Designing a minibinder against Zhongshania flavohemoprotein

The target, a flavohemoprotein from Zhongshania or one domain of it: MTPTQIYTVQSQLHTIKAIGKPFAKVFYARLFQLAPDLRGQFACDSKTKDRKLINTLCTTVNSLQNIDGLRVVAHNMAQRHKEQGINERHYDLFIQAMLETLEMALGNELRGNALGAWKELLAMLKSTLMEVSHRPAIQHAEWGREIPMALAS

The starting binder, 67 residues long: MEELLEALRNDRRLTRREKAERLREALEDEGEDVEEIIRAFERDPDFLEKKARGYRRAREFLRREGR

Modelled complex:
Amino acid sequence: MTPTQIYTVQSQLHTIKAIGKPFAKVFYARLFQLAPDLRGQFACDSKTKDRKLINTLCTTVNSLQNIDGLRVVAHNMAQRHKEQGINERHYDLFIQAMLETLEMALGNELRGNALGAWKELLAMLKSTLMEVSHRPAIQHAEWGREIPMALAS
Amino acid sequence: MEELLEALRNDRRLTRREKAERLREALEDEGEDVEEIIRAFERDPDFLEKKARGYRRAREFLRREGR
């Protein structure tokens, strides 16, 4: 992602955070329509699930300048997803639901290069998750961060 | 909530601190993370508009999906 793309996504994150839990409710409503088999994987109550989604999105977006930080986020997510049987098809449906939710939330602000920036971010996250889920934890010269697990529950 | 957010946005008599207190009271009833939301409101002059618009758009999206 270019610095301009990163700035655009980080700026639009403020709008998503202002919307808050309604953003998460729309996302999960759409995700479960696309992948009903994922309903059972989210054992948390709806408030916990919603909070985890927003927190994970914030952490991912705020880690874009630090690829090692992004890999830590992806590692924690991938370990939980592997245990729950989440696969590449589920990640594709996650991306579809997220893009539709972003369109709902941002409307006309999701135009031109902004849409491309979000698509590239989500593709990078998926690619990193797939890389990590096929291998044991990757060791880095990295600060440990506690990252809540939003996508899995 | 949508109506409260629009009313606070349009109210010229209240200070931002007073609007923050009204927002805090309303959010405690909805069980959101109140302190993070208040900090976001204090940092973003467009916060009330963004939040109200988001609630409206989410409600309309969920209605179309039969929710």

The site is mostly helical, with a nonpolar patch formed by target A18, I19, P22, V26 and M104. The binder lays its fourth helix along this patch, from F47 to E65. All structures and outcomes here are computed, so each answer reflects a model's picture of the interface rather than a measurement. Each mutant is made from and compared with the current lead, initially the starting binder. Residues belong to the binder unless marked as the target's.

1. Would swapping the current lead for E32A+K51N+L62A improve binding? Prediction: No, a large setback. In the lead, K51 hydrogen bonds to the backbone of target A18 and I19, L62 rests on target V26, and loop residue E32 grazes target K21. The mutant cannot be placed reliably, and no single substitution can be blamed.

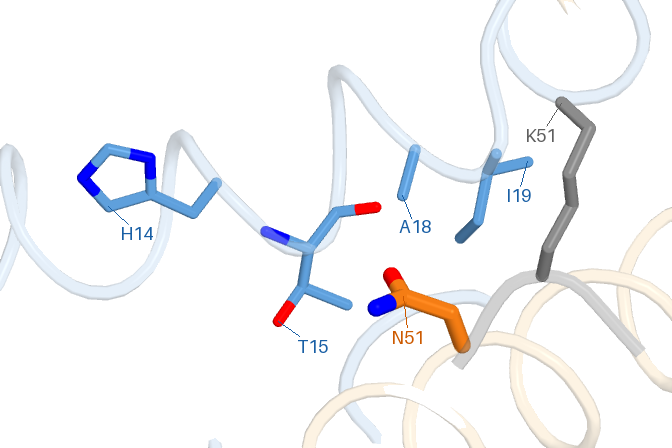
K51N beside target A18 and I19, with the old side chain gray, the new one orange and target residues blue. In every panel, a dashed line is a polar contact in that particular model; the text follows the consensus of the predictions, so the two can differ.

2. Is the binder worse after A58I than the current lead is? Prediction: Yes, it is expected to bind far worse. The small A58 sits against target P22 and M104, and with isoleucine no convincing complex forms. A branched side chain may not fit as the helix now lies.

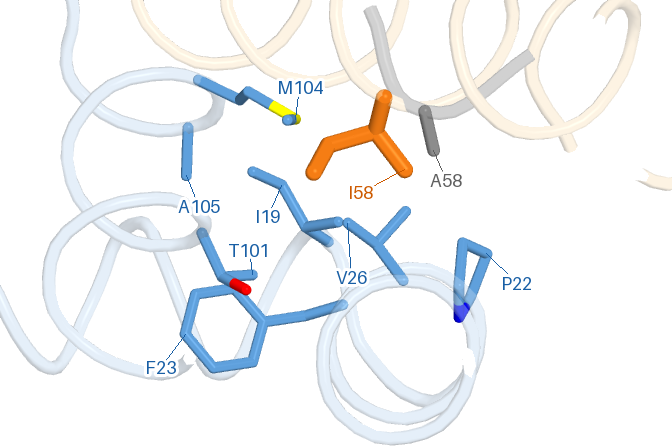
A58I among target I19, P22, F23, V26 and M104.

3. If K51L were made, would binding suffer? Prediction: No, modelled binding improves. Leucine gives up lysine's backbone hydrogen bonds and lies against target A18 and I19, nonpolar partners that plausibly suit it. The binder shifts: D33 gains a salt bridge to target K17, and I37 also meets that lysine, while F47 leaves target A18, F61 leaves target M104, and R57 loses its bond to target A105. This mutant becomes the lead.

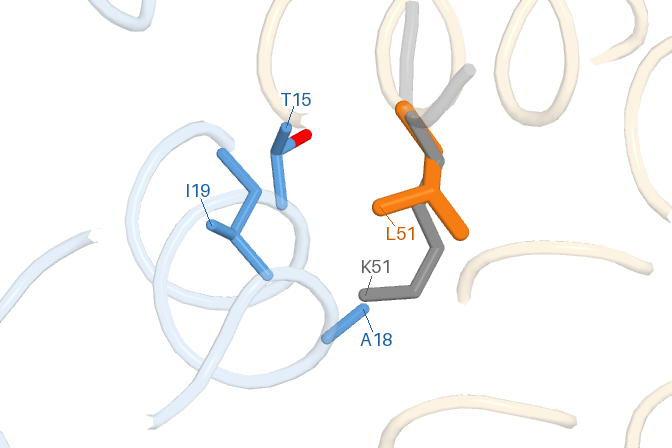
K51L near target T15, A18 and I19, with the old binder laid onto the new pose.

4. Does A58I help or harm the lead that carries L51? Prediction: It helps. Isoleucine reaches target I19, P22, F23, V26 and A105, covering more hydrophobic surface than alanine. F61 regains target M104 and R57 bonds to that residue's backbone, though L51 loses target I19. The same substitution fares badly in mutant 2, so the shift caused by K51L probably makes room for it. A58I is kept.

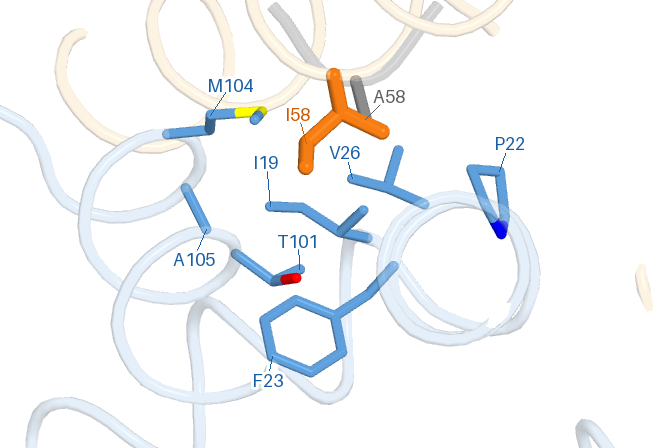
A58I with target I19, P22, F23, V26 and A105.

5. Does E32W+A40S+R59L damage binding? Prediction: It does; computed binding suffers. Where E32 only brushes the target, W32 lies against target K17 and I54. S40 adds a hydrogen bond to its existing partner, target H14, and L59 skims target P22 as arginine does. These apparent gains do not explain the decline, and the lead stands.

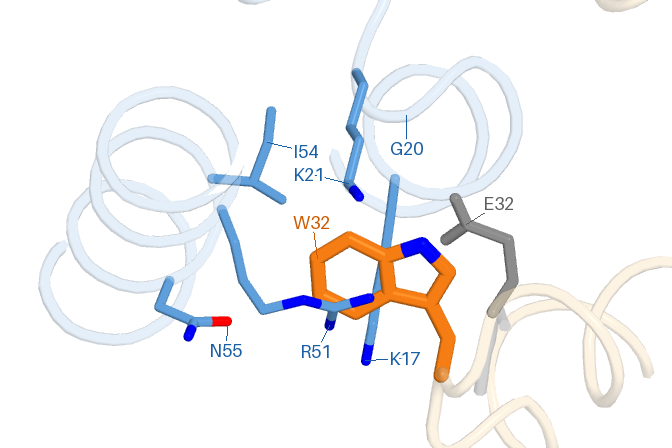
E32W near target K17, G20, K21 and I54.

6. Would replacing the current lead with the R59M mutant improve binding? Prediction: No, it is a lateral change. Methionine turns a glancing touch on target P22 into a fuller contact, which seems to matter little at this edge of the interface. R59 stays.

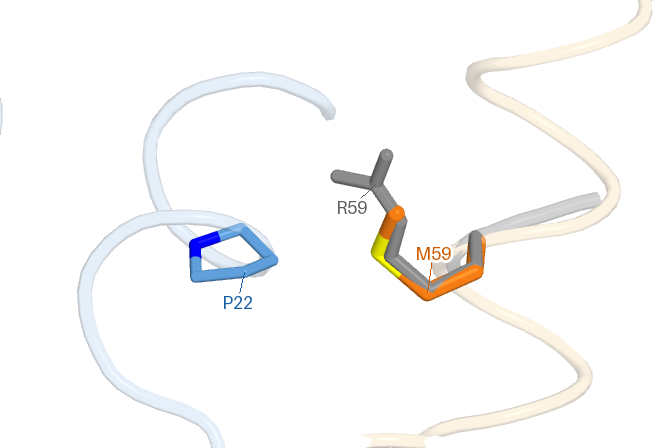
R59M beside target P22.

7. Does I58Y make a worse binder than the current lead? Prediction: Yes, it is expected to bind far worse. Isoleucine's fit among target I19, P22, F23, V26 and A105 gives way to an uncertain placement of the binder. Tyrosine's long ring and polar hydroxyl are probably too much for this nonpolar pocket. I58 stays.

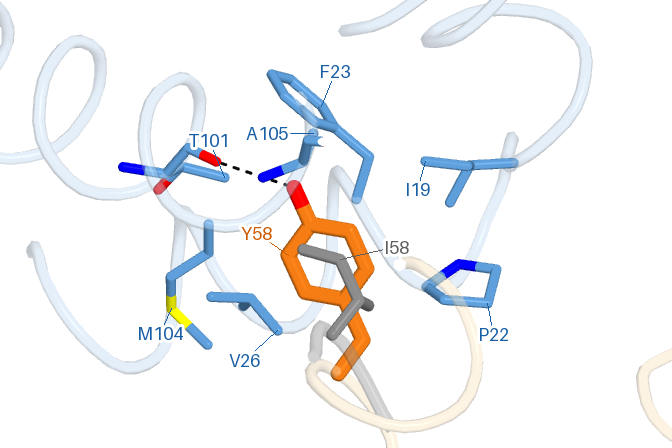
I58Y among target I19, P22, F23, V26 and A105.

8. If E36Q were made, would binding suffer? Prediction: No, it is expected to hold steady. In the third helix, E36 forms a salt bridge with target K17, and glutamine replaces this with a hydrogen bond. A neutral polar partner appears sufficient, but the lead keeps E36.

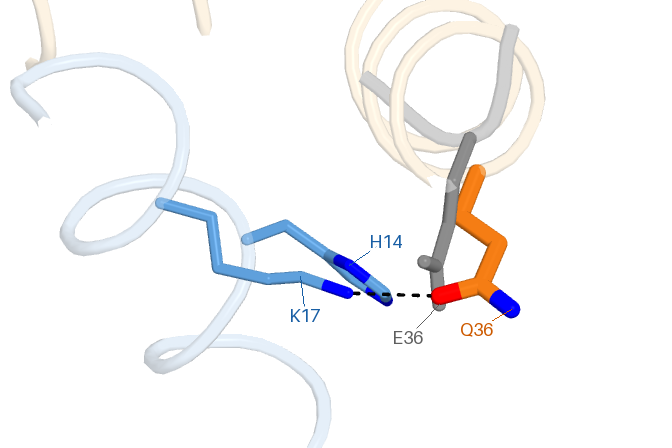
E36Q beside target H14 and K17.

9. Does F47R+K50H+G54Y help or harm binding? Prediction: It harms it greatly. In the lead, F47 rests on target H14 and T15, K50 meets target E109, and G54 lightly touches target I19, M104 and A105. The mutant has no dependable bound arrangement. Tyrosine could crowd the space glycine leaves, or losing the F47 ring could matter, but the effects are not separated. None is kept.

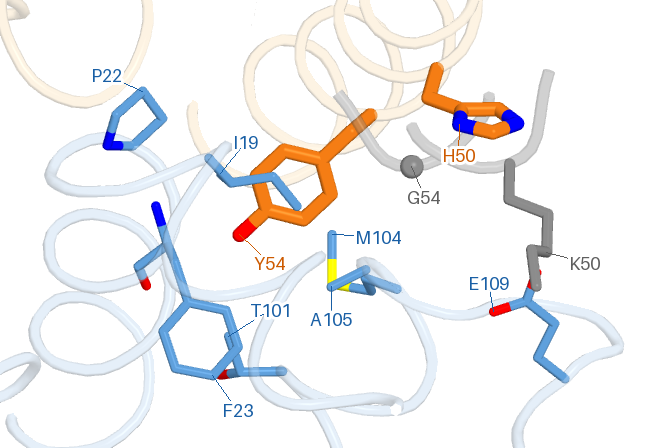
G54Y and K50H with target I19, M104, A105 and E109.

10. Is F47R+R57H+L62F damaging to binding? Prediction: It is; modelled binding suffers severely. Besides F47, this replaces R57, which bonds to the backbone of target M104, and L62, which covers target P22, K25 and V26. No trustworthy complex emerges, and the lead stands. F47R is shared with mutant 9, making it a suspect without proving it responsible.

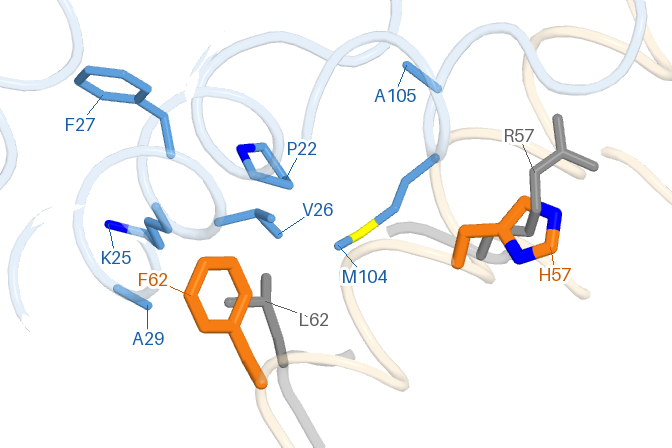
L62F and R57H near target P22, K25, V26 and M104, with the mutant laid onto the earlier design's pose.

11. Would trading the current lead for the F47L mutant improve binding? Prediction: No, a large setback. Phenylalanine presses against target H14 and T15, whereas leucine scarcely reaches target T15. A regained contact between L51 and target I19 does not compensate. The position seems to need the ring's reach and flat face as well as its hydrophobicity, and F47 stays.

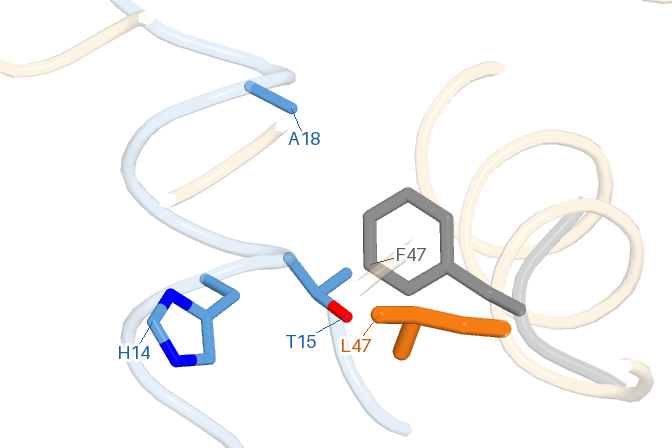
F47L near target H14, T15 and A18.

12. Is the binder worse after Y55R than the current lead is? Prediction: Yes, it is expected to bind worse. Tyrosine spans target I19 and P22. Arginine keeps target I19 and bonds to its backbone, and L51 also gains that residue, but position 55 loses target P22. An aromatic ring against proline is plausibly worth more than the new bond. Y55 stays.

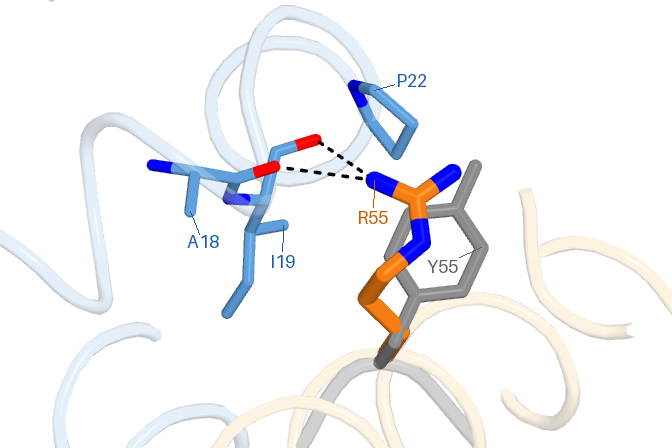
Y55R beside target A18, I19 and P22.

13. If Y55L+I58Y+F61M were made, would binding suffer? Prediction: Yes, computed binding falls sharply. The original residues cover the nonpolar patch, with F61 on target V26 and M104, and the mutant finds no reliable seat there. I58Y alone is as disruptive in mutant 7, so this says little about the other two. The lead is unchanged.

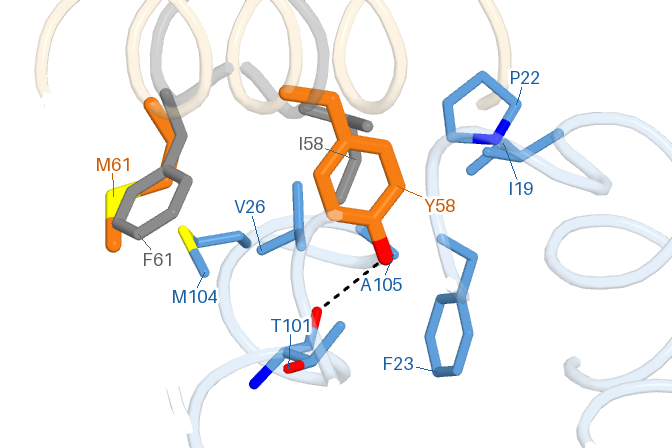
I58Y and F61M among target P22, F23, V26 and M104.

14. Does I37W+Y55W+R57N help or harm binding? Prediction: It harms it greatly. I37 nestles against target K17 and A18, while W37 merely grazes target H14. W55 retains target I19 and P22, and N57 retains the backbone bond to target M104. The visible loss is at position 37, though any of the three may contribute. None is carried forward.

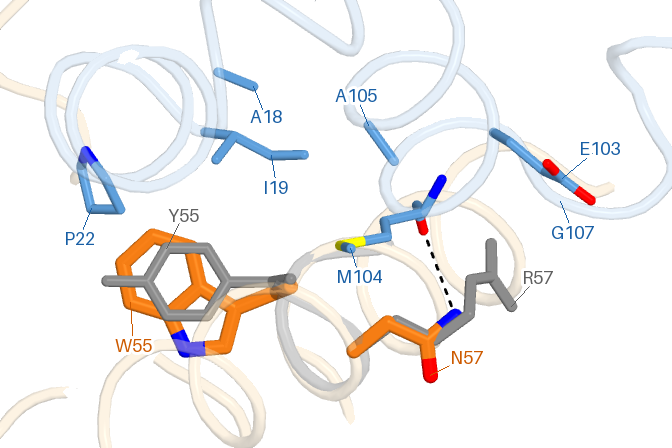
R57N and Y55W with target I19, P22, M104 and A105.

15. Does E25R+G31V+E60R damage binding? Prediction: It doesn't; modelled binding improves. Positions 25 and 60 make no lasting target contact before or after, and loop residue V31 gains only a light touch on target K17. The contacts do not explain the gain, though a more positive charge or a stiffer loop might. All three enter the lead together.

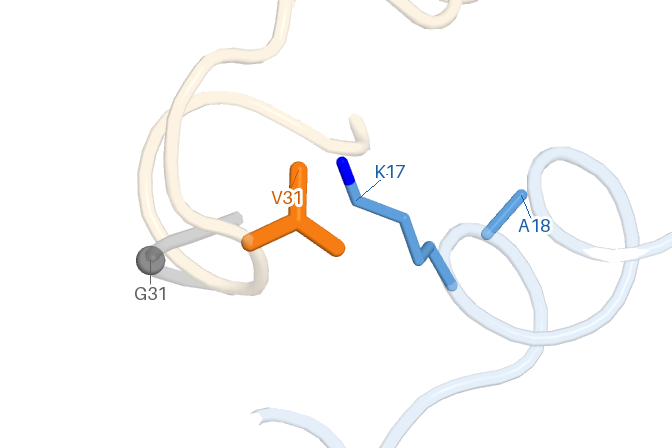
G31V near target K17 and A18, with the old binder laid onto the new pose.

16. Would swapping the current lead for the L62E mutant improve binding? Prediction: No, a setback. Glutamate keeps target P22 and K25 and forms a salt bridge with the latter, while E65 gains target A29. However, leucine's contact with target V26 disappears, suggesting that nonpolar coverage matters more here than a charge pair. L62 stays.

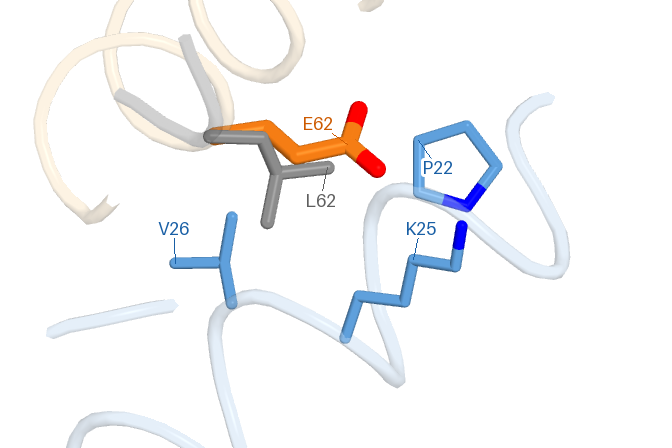
L62E beside target P22, K25 and V26.

17. Does L51R make a worse binder than the current lead? Prediction: Yes, it is expected to bind far worse. Arginine keeps leucine's contact with target A18, bonds to its backbone and reaches target I19. Elsewhere F47 gains target A18, but L27 loses it, Y55 loses target I19, and E36 loses its bond to target H14. As with the original lysine, a long, charged side chain seems to seat the binder less well. L51 stays.

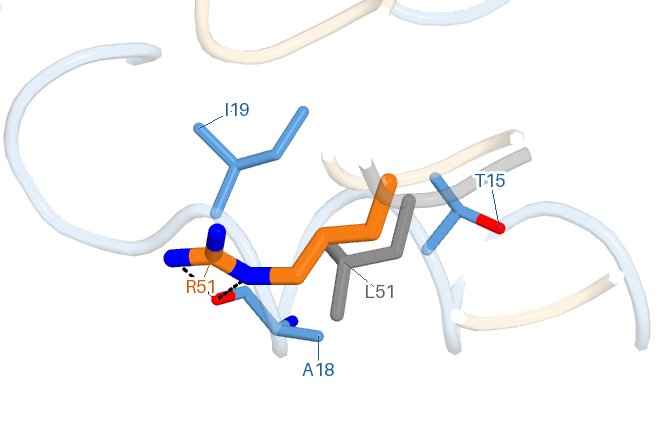
L51R near target T15, A18 and I19.

The best design overall is mutant 15, which carries E25R+G31V+K51L+A58I+E60R and is predicted to bind far better than the starting binder, with a confidently modelled interface.

Its sequence: MEELLEALRNDRRLTRREKAERLRRALEDEVEDVEEIIRAFERDPDFLEKLARGYRRIRRFLRREGR

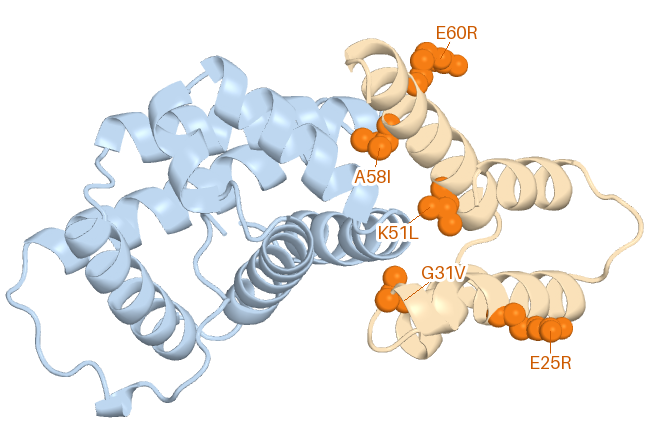
The whole final complex, with the target pale blue, the binder pale orange and the side chains that differ from the start as orange spheres.

The predictions favor a binder whose fourth helix presents a closely fitted, largely nonpolar face. They prefer leucine at 51 against target A18 and, once that is present, isoleucine at 58 among target I19, P22, F23, V26 and A105. They also favor aromatic rings at 47, on target H14 and T15, and at 55, on target I19 and P22, with leucine at 62 reaching target V26. I37 and F61 add nonpolar contacts and K50, R57 and E65 add polar ones, though none is tested alone. At 36, either glutamate or glutamine serves target K17.

The predictions argue against lysine or arginine at 51, tyrosine at 58 and shrinking F47 to leucine. They also disfavor giving up nonpolar contact at 55 or 62 in exchange for a hydrogen bond or salt bridge.